Interviewer: The target is ribosome-binding factor A from a Clostridiales bacterium, possibly a single domain of it.
Target sequence: MSERILRVNSEIQKAISYIIANEIKNPLIKGLITVTKVDTTADLDQCKVYLSIFEEDTKDEVFNQIKHSAGFIRRELARAVDLRKVPFLTFYLDESFAYGSKIDETINKINEDRNN
Starting nanobody, numbered sequentially along the chain: QVQLQESGGGLVQAGGSLRLSCAVSGISFSDTHFYWYRQAPGKQRELVAIIQLGDVTQYADSAKGRFTISRDNTKNTVYLQMDNLKPEDTAVYYCNARYDYSSYWGQGTQVTVSS

Computed backbone of the complex, before any changes:
Amino acid sequence: MSERILRVNSEIQKAISYIIANEIKNPLIKGLITVTKVDTTADLDQCKVYLSIFEEDTKDEVFNQIKHSAGFIRRELARAVDLRKVPFLTFYLDESFAYGSKIDETINKINEDRNN
Amino acid sequence: QVQLQESGGGLVQAGGSLRLSCAVSGISFSDTHFYWYRQAPGKQRELVAIIQLGDVTQYADSAKGRFTISRDNTKNTVYLQMDNLKPEDTAVYYCNARYDYSSYWGQGTQVTVSS
């Protein structure tokens, strides 16, 4: 991955994180949401946005509402970054944190048993 | 080797303040998301605060308006400023780093808030 695309990904990730946390007014988009990774094509046409949503009971509804807000997010991204071309956004759930959390809980339990 | 080491906990009276620190080594600090969790006795560990790339912060409802997460890239340290502390804030506080599909935890620092 080129240094240019690494810089573009970093700027997009920061901007989308800010937009989701502070600028979306949809009340169904609430709770603790992180942008864990973005992946932008070299021609700046497409950007994959990976999200971690901590509240499991509302995760799917929040994710669907974020996808429904893609046009708003892209419009705000265009105002926030200084890019020649603003990519179209596709959102994905990053479930690696959910998997990592289950593993972390298992490891902590094993360590507690061993310390006894 | 990735290490996270919390400090700054202690005993404080209700209404008081504490600042927790988390010293981080062994990973690219500027490319890492940081989290503060807490665990009260007999309860599940709960997320308190998040700091993402670009210093984008988020807080659990129980922490909003009282706690501030921050970081200092020159010291590779994450902070949690806790103001207007309440007895229900009593817990072990853990620093958590998530980087490259891995999750790293510190050993925790005890915060006790007396009435």
Every structure and every outcome discussed here is computed; no laboratory affinity measurement supports any of them. The first substitution is V56T, in CDR2 of the nanobody. What does Val56 touch, and what does threonine do there?

Designer: In the starting design, Val56 packs against Ser17 and Tyr18 on a helix of the target. Threonine is predicted to be tolerated, with no clear gain or loss, so valine stays. Thr56 rests on the same two residues. The two side chains are close in size, which probably explains why so little changes.

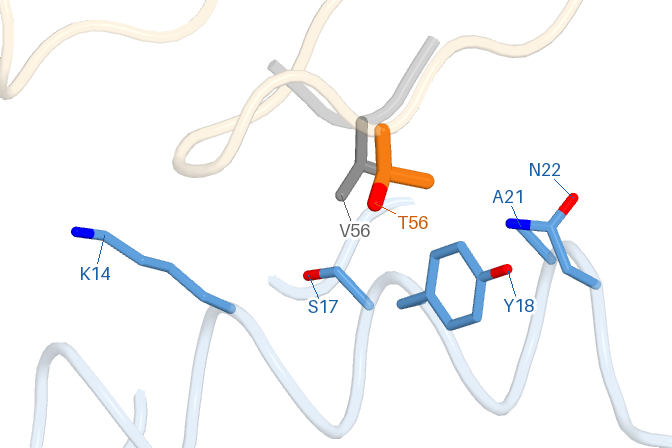
V56T in close-up, with the old side chain in gray, the new one in orange and the target's residues, including Ser17 and Tyr18, in blue. Each close-up shows one of several predicted models, with close polar atoms joined by dashes; only those that persist from model to model count as bonds in the text.

Interviewer: Next is Y99R, in CDR3. What is Tyr99 doing before the substitution?

Designer: It has no steady contact with the target. Even so, the arginine mutant ranks better, and it becomes the best design so far. Arg99 makes no steady contact either, so the modelled contacts don't explain the gain. The substitution adds a positive charge, but nothing in the model shows what that charge would act on.

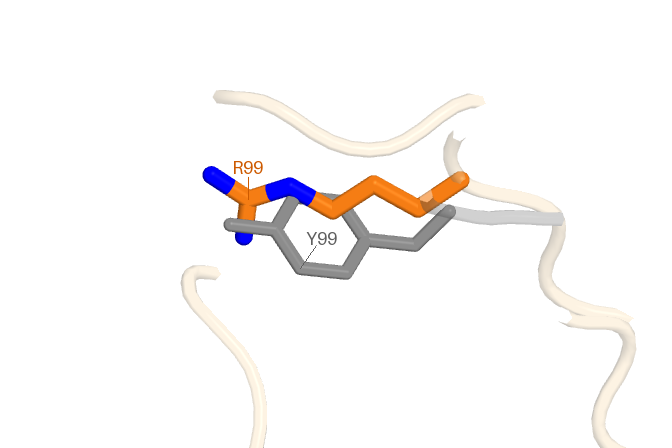
Y99R in close-up, with no target residue near enough to be drawn.

Interviewer: With Arg99 in place, the neighboring CDR3 residue is changed: D100Y. Does Asp100 touch the target?

Designer: Not steadily. Tyrosine there is predicted to weaken binding, so Asp100 is kept. The loss comes despite new contacts: Tyr100 packs against the target's Lys37, and the binder's Gln58 now packs on Ile33. Those additions can't account for a worse ranking, and the cause stays open.

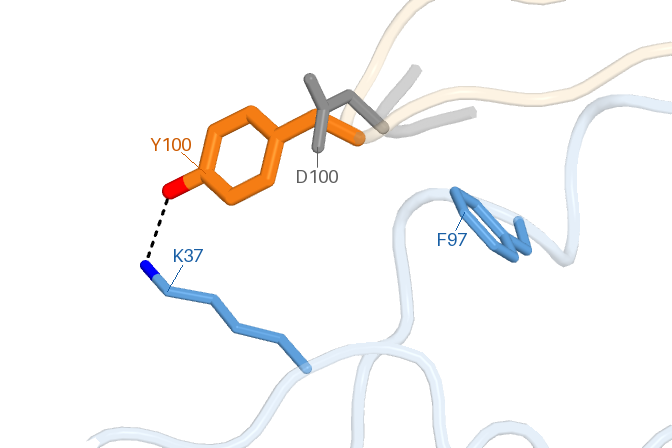
D100Y in close-up, with Lys37 and Phe97 of the target.

Interviewer: V56T comes up again, this time alongside Arg99. Val56 still packs on Ser17 and Tyr18. Does the new background matter?

Designer: Hardly. The modelled interaction is about as strong as before, and valine remains in the best design so far. Thr56 keeps Ser17 but no longer packs on Tyr18, while Gln58 picks up Ile33. Across both backgrounds, this spot seems to accept a small side chain whether or not it carries a hydroxyl.

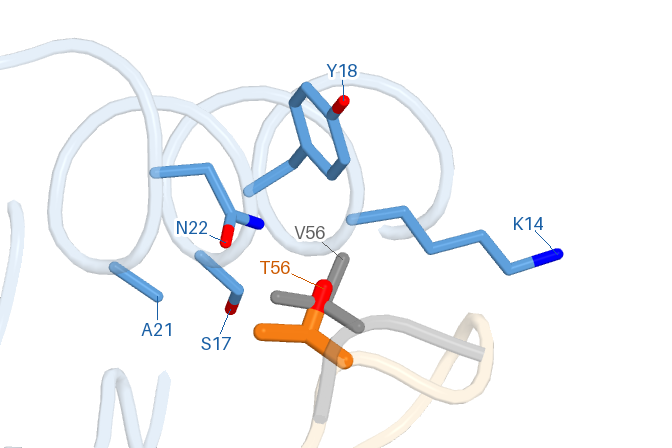
V56T in the Arg99 background, shown with Ser17, Tyr18 and nearby target residues.

Interviewer: Now CDR1, with H33Y. What does His33 contribute?

Designer: A hydrogen bond to the target's Gln13. Replacing it with tyrosine brings a large predicted loss, and histidine stays. On paper the mutant looks richer: Tyr33 keeps the bond to Gln13, adds one to the backbone of Val35, and packs on Thr34 and Thr36. Elsewhere, Arg98 forms a salt bridge with Asp104 and Gln58 packs on Ile33. But the binder's Tyr35 loses its packing on Phe54. The bulkier ring at 33 may be disturbing its neighborhood, though that is an inference.

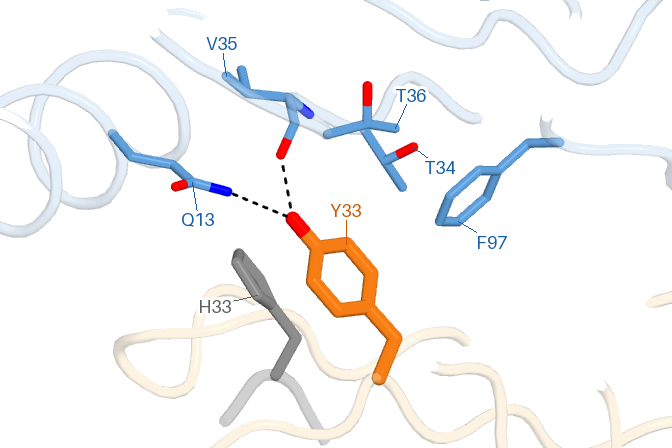
H33Y in close-up, with Gln13, Thr34, Val35, Thr36 and Phe97 of the target.

Interviewer: Back to position 56, with V56I. Valine sits on Ser17 and Tyr18; how does isoleucine fare?

Designer: It ranks worse, so Val56 remains. Ile56 touches the same two target residues, which means the contact list alone doesn't show the problem. Isoleucine is larger than valine or threonine, so limited room beside the helix is a plausible reason.

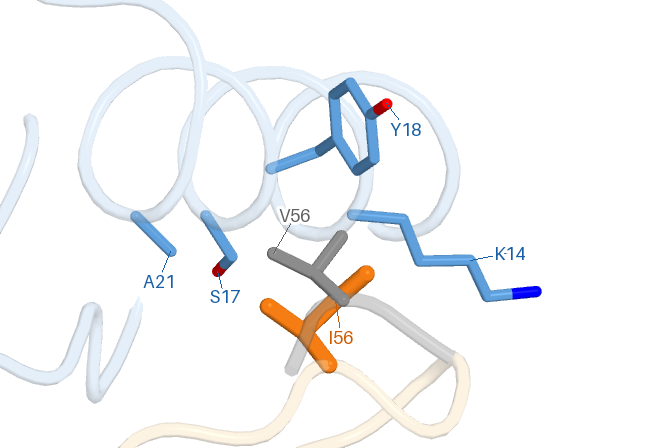
V56I in close-up, with Lys14, Ser17, Tyr18 and Ala21 of the target.

Interviewer: Y35H is next, in CDR1. What does Tyr35 hold on to?

Designer: Two aromatic residues of the target, Phe54 and Phe97. Histidine is predicted to be damaging here, and tyrosine is retained. His35 has no steady contact with the target; the only addition is Gln58 packing on Leu32. The likely reason is that the smaller, more polar ring gives up the packing against the two phenylalanines.

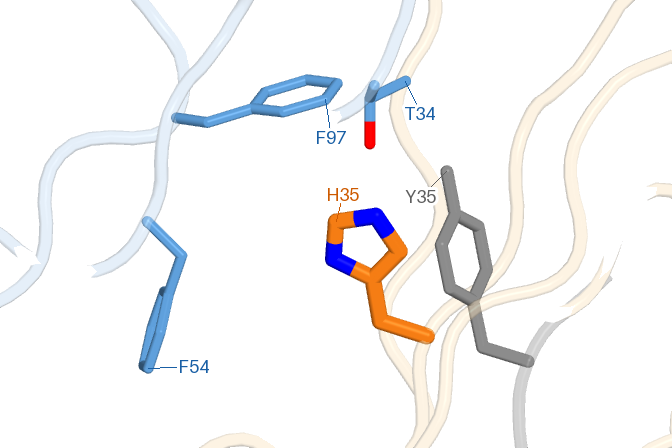
Y35H in close-up, with Thr34, Phe54 and Phe97 of the target.

Interviewer: In CDR3, R98Q takes away a positive charge. What is Arg98 touching at this point?

Designer: It packs on Phe97. The glutamine mutant shows no meaningful predicted change, and arginine stays in the best design so far. Gln98 packs on Phe97 too, so the charge itself seems to matter little here.

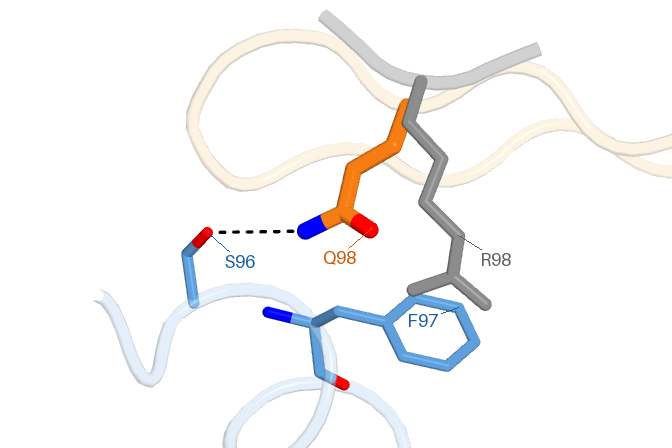
R98Q in close-up, with Ser96 and Phe97 of the target.

Interviewer: G54Q puts a side chain on a CDR2 glycine. Is Gly54 near the target?

Designer: Only just: it grazes Lys14. The substitution ranks far worse, and Gly54 is kept. The model can't place the mutant reliably against the target, so there are no new contacts to interpret. A long side chain where there was none may simply not fit, or the loop may need glycine's flexibility.

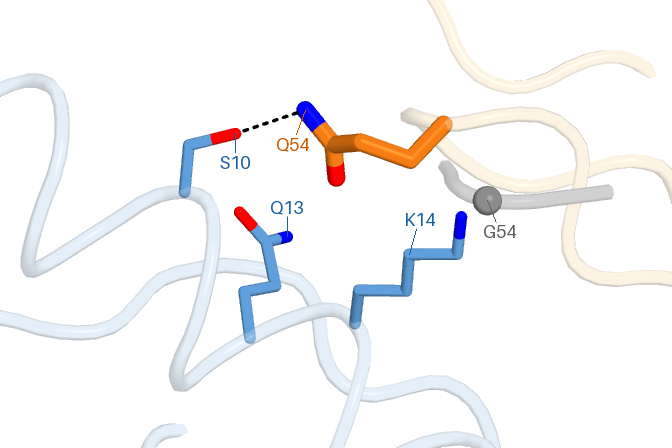
G54Q in close-up, with Ser10, Gln13 and Lys14 of the target.

Interviewer: What about Y59W, at the end of CDR2?

Designer: Tyr59 makes only slight contact with Leu32. Tryptophan is predicted to weaken binding, so the tyrosine stays. Trp59 makes the same slight contact, while Gln58 gains packing on Leu32 and Ile33, and the binder's Trp105 gains packing on Ile107. None of this explains the loss.

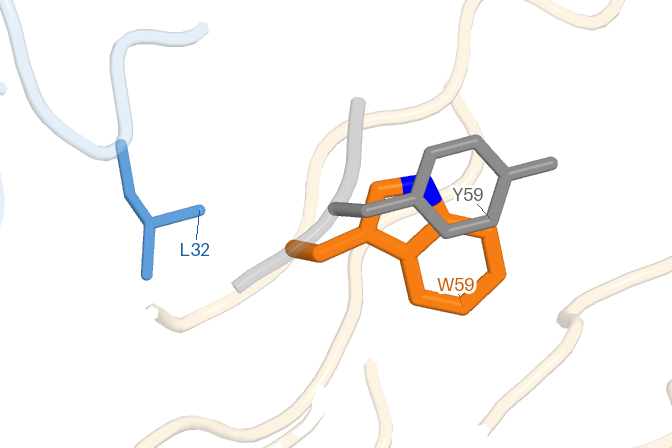
Y59W in close-up, with Leu32 of the target.

Interviewer: Position 35 again, with a larger aromatic: Y35W. Tyr35 still packs on Phe54 and Phe97. What happens?

Designer: The predicted loss is large, and Tyr35 remains. No dependable placement of the mutant on the target emerges, so its contacts can't be read. Since tryptophan is aromatic as well, its extra bulk is the likelier problem.

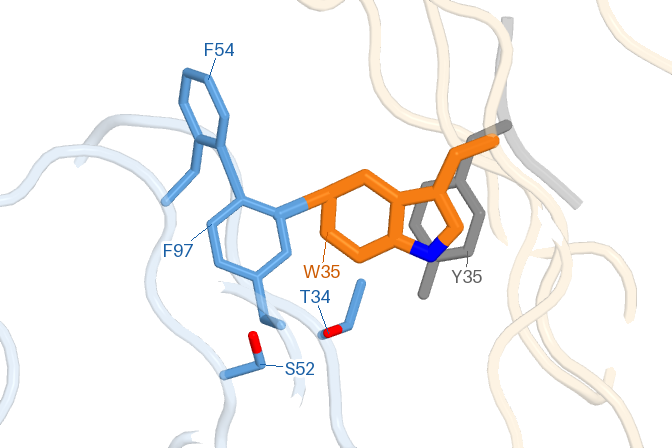
Y35W in close-up, with Thr34, Ser52, Phe54 and Phe97 of the target.

Interviewer: Then Q58H, in CDR2. What would be given up there?

Designer: Gln58 packs on Ala21 and hydrogen-bonds to the backbone of Ile33. Histidine is predicted to be strongly damaging, and glutamine is kept. Again the modelled position is too uncertain to list contacts. Histidine's ring has a different shape and reach from glutamine's amide, so it may not be able to keep that bond.

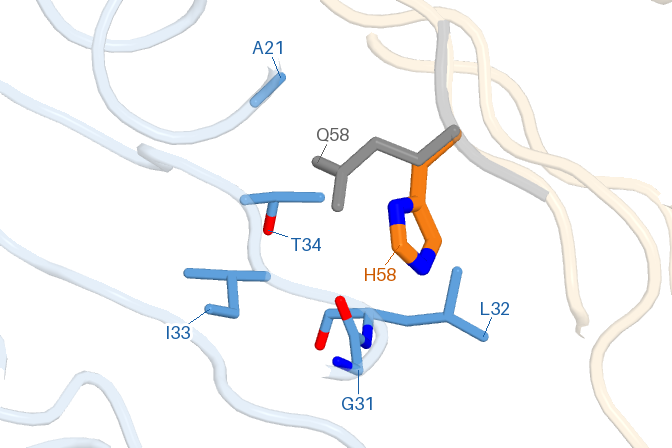
Q58H laid onto the earlier design's pose, with Ala21, Gly31, Leu32, Ile33 and Thr34 of the target.

Interviewer: Position 98 returns with R98Y. Arg98 packs on Phe97; what does an aromatic ring do instead?

Designer: It brings a predicted gain, and Tyr98 joins Arg99 in the best design so far. Tyr98 packs on Thr36, Asp94 and Phe97, and hydrogen-bonds to Asp94 and to the backbone of Phe97. Nearby, His33 gains a bond to the backbone of Val35, and the binder's Tyr101 packs on Lys37 and Asp94. Tyrosine plausibly suits the spot because it offers both a ring for Phe97 and a hydroxyl for polar neighbors.

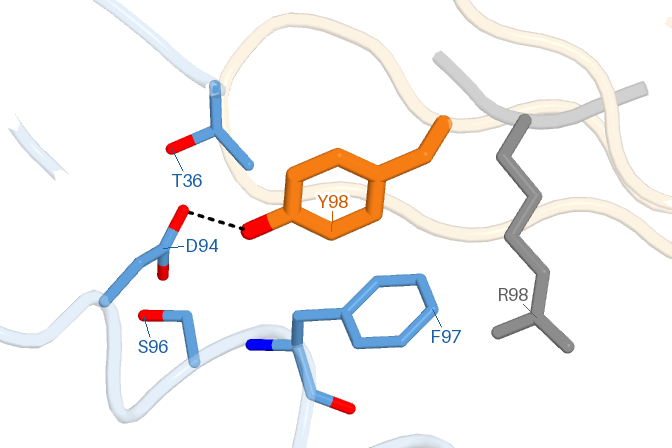
R98Y in close-up, with Thr36, Asp94, Ser96 and Phe97 of the target.

Interviewer: L53E swaps a greasy CDR2 residue for an acidic one, with Lys14 close by. What does Leu53 touch?

Designer: It packs on Gln13. The modelled interaction gets weaker with glutamate, so leucine stays. Glu53 does pack on Lys14 and hydrogen-bonds to Ser10, and Tyr35 gains a bond to Thr34. However, His33 loses its bond to Gln13. The new polar contacts apparently don't repay what is disturbed around Gln13.

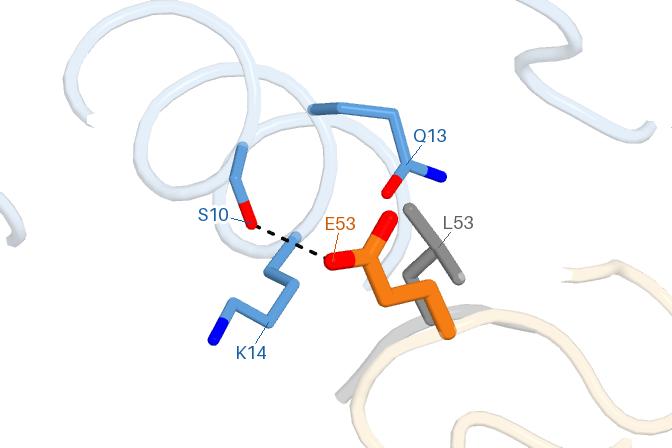
L53E in close-up, with Ser10, Gln13 and Lys14 of the target.

Interviewer: And Y35E, an acid at the CDR1 position that now packs on Thr34, Phe54 and Phe97?

Designer: It ranks worse, leaving Tyr35 in place. Glu35 only skims Thr34 and Phe97 and doesn't reach Phe54. His33 gains packing on Thr34, but Ile50 loses its own packing there. A charged, non-aromatic side chain is a poor partner for two phenylalanines, which probably accounts for the drop.

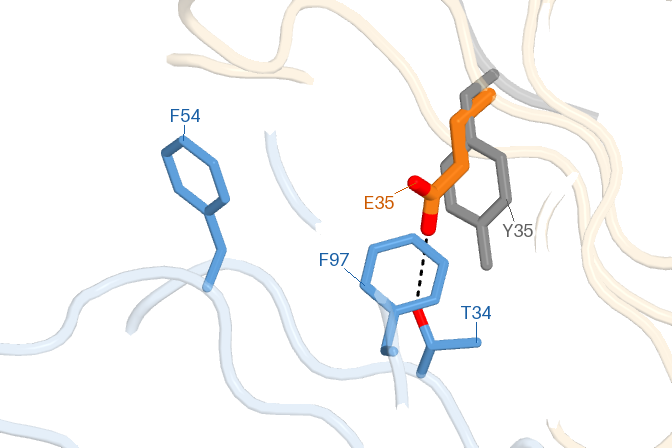
Y35E in close-up, with Thr34, Phe54 and Phe97 of the target.

Interviewer: H33Q returns to the other CDR1 position. His33 now bonds to Gln13 and to the backbone of Val35, and packs on Thr36. What does glutamine change?

Designer: It gives a large predicted gain and becomes the best design so far. Gln33 keeps both hydrogen bonds and drops the packing on Thr36. A slimmer polar side chain may meet the same needs with less crowding, in line with the loss seen for tyrosine. Still, the contacts alone don't explain so large a gain.

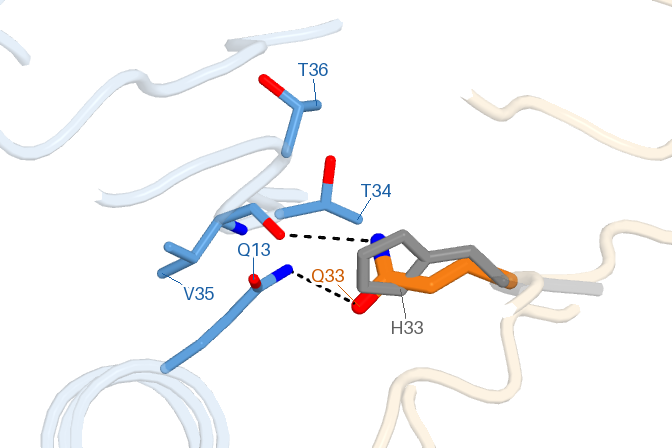
H33Q in close-up, with Gln13, Thr34, Val35 and Thr36 of the target.

Interviewer: Where does that leave the overall best?

Designer: It is the nanobody carrying Y99R, R98Y and H33Q, and it ranks far better than the starting design.
Final sequence: QVQLQESGGGLVQAGGSLRLSCAVSGISFSDTQFYWYRQAPGKQRELVAIIQLGDVTQYADSAKGRFTISRDNTKNTVYLQMDNLKPEDTAVYYCNAYRDYSSYWGQGTQVTVSS

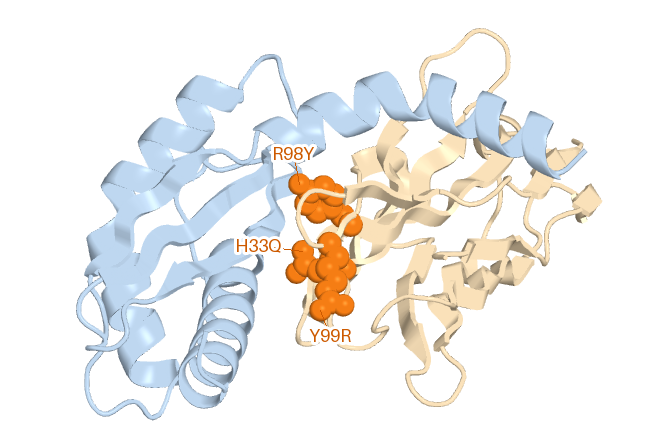
The whole final complex, with the target in pale blue, the binder in pale orange and the side chains that differ from the start as orange spheres.

Interviewer: So what does this target want from a binder?

Designer: The predictions favor a tyrosine at 35, packed against Phe54 and Phe97; histidine, tryptophan and glutamate all rank worse there. At 98 they favor another tyrosine, beside Phe97 and Asp94, while arginine and glutamine are about equal to each other. Position 33 favors glutamine, which bonds to Gln13 and the Val35 backbone, over histidine, and tyrosine is worst.

In CDR2, Gln58 is best left to bond with the Ile33 backbone, Leu53 is preferred to glutamate, and position 56 suits valine or threonine but not the larger isoleucine. Leu47, Ile50 and Gln52 also line the modelled interface, around Leu32 and Thr34, but no substitution tests them.

What to avoid is extra bulk in tight places, a side chain at Gly54, and acid at 35 or 53. Some preferences come without a visible cause: Arg99 over tyrosine, Asp100 over tyrosine, and Tyr59 over tryptophan. Position 100 also shows that an added contact is no guarantee of a better predicted binder.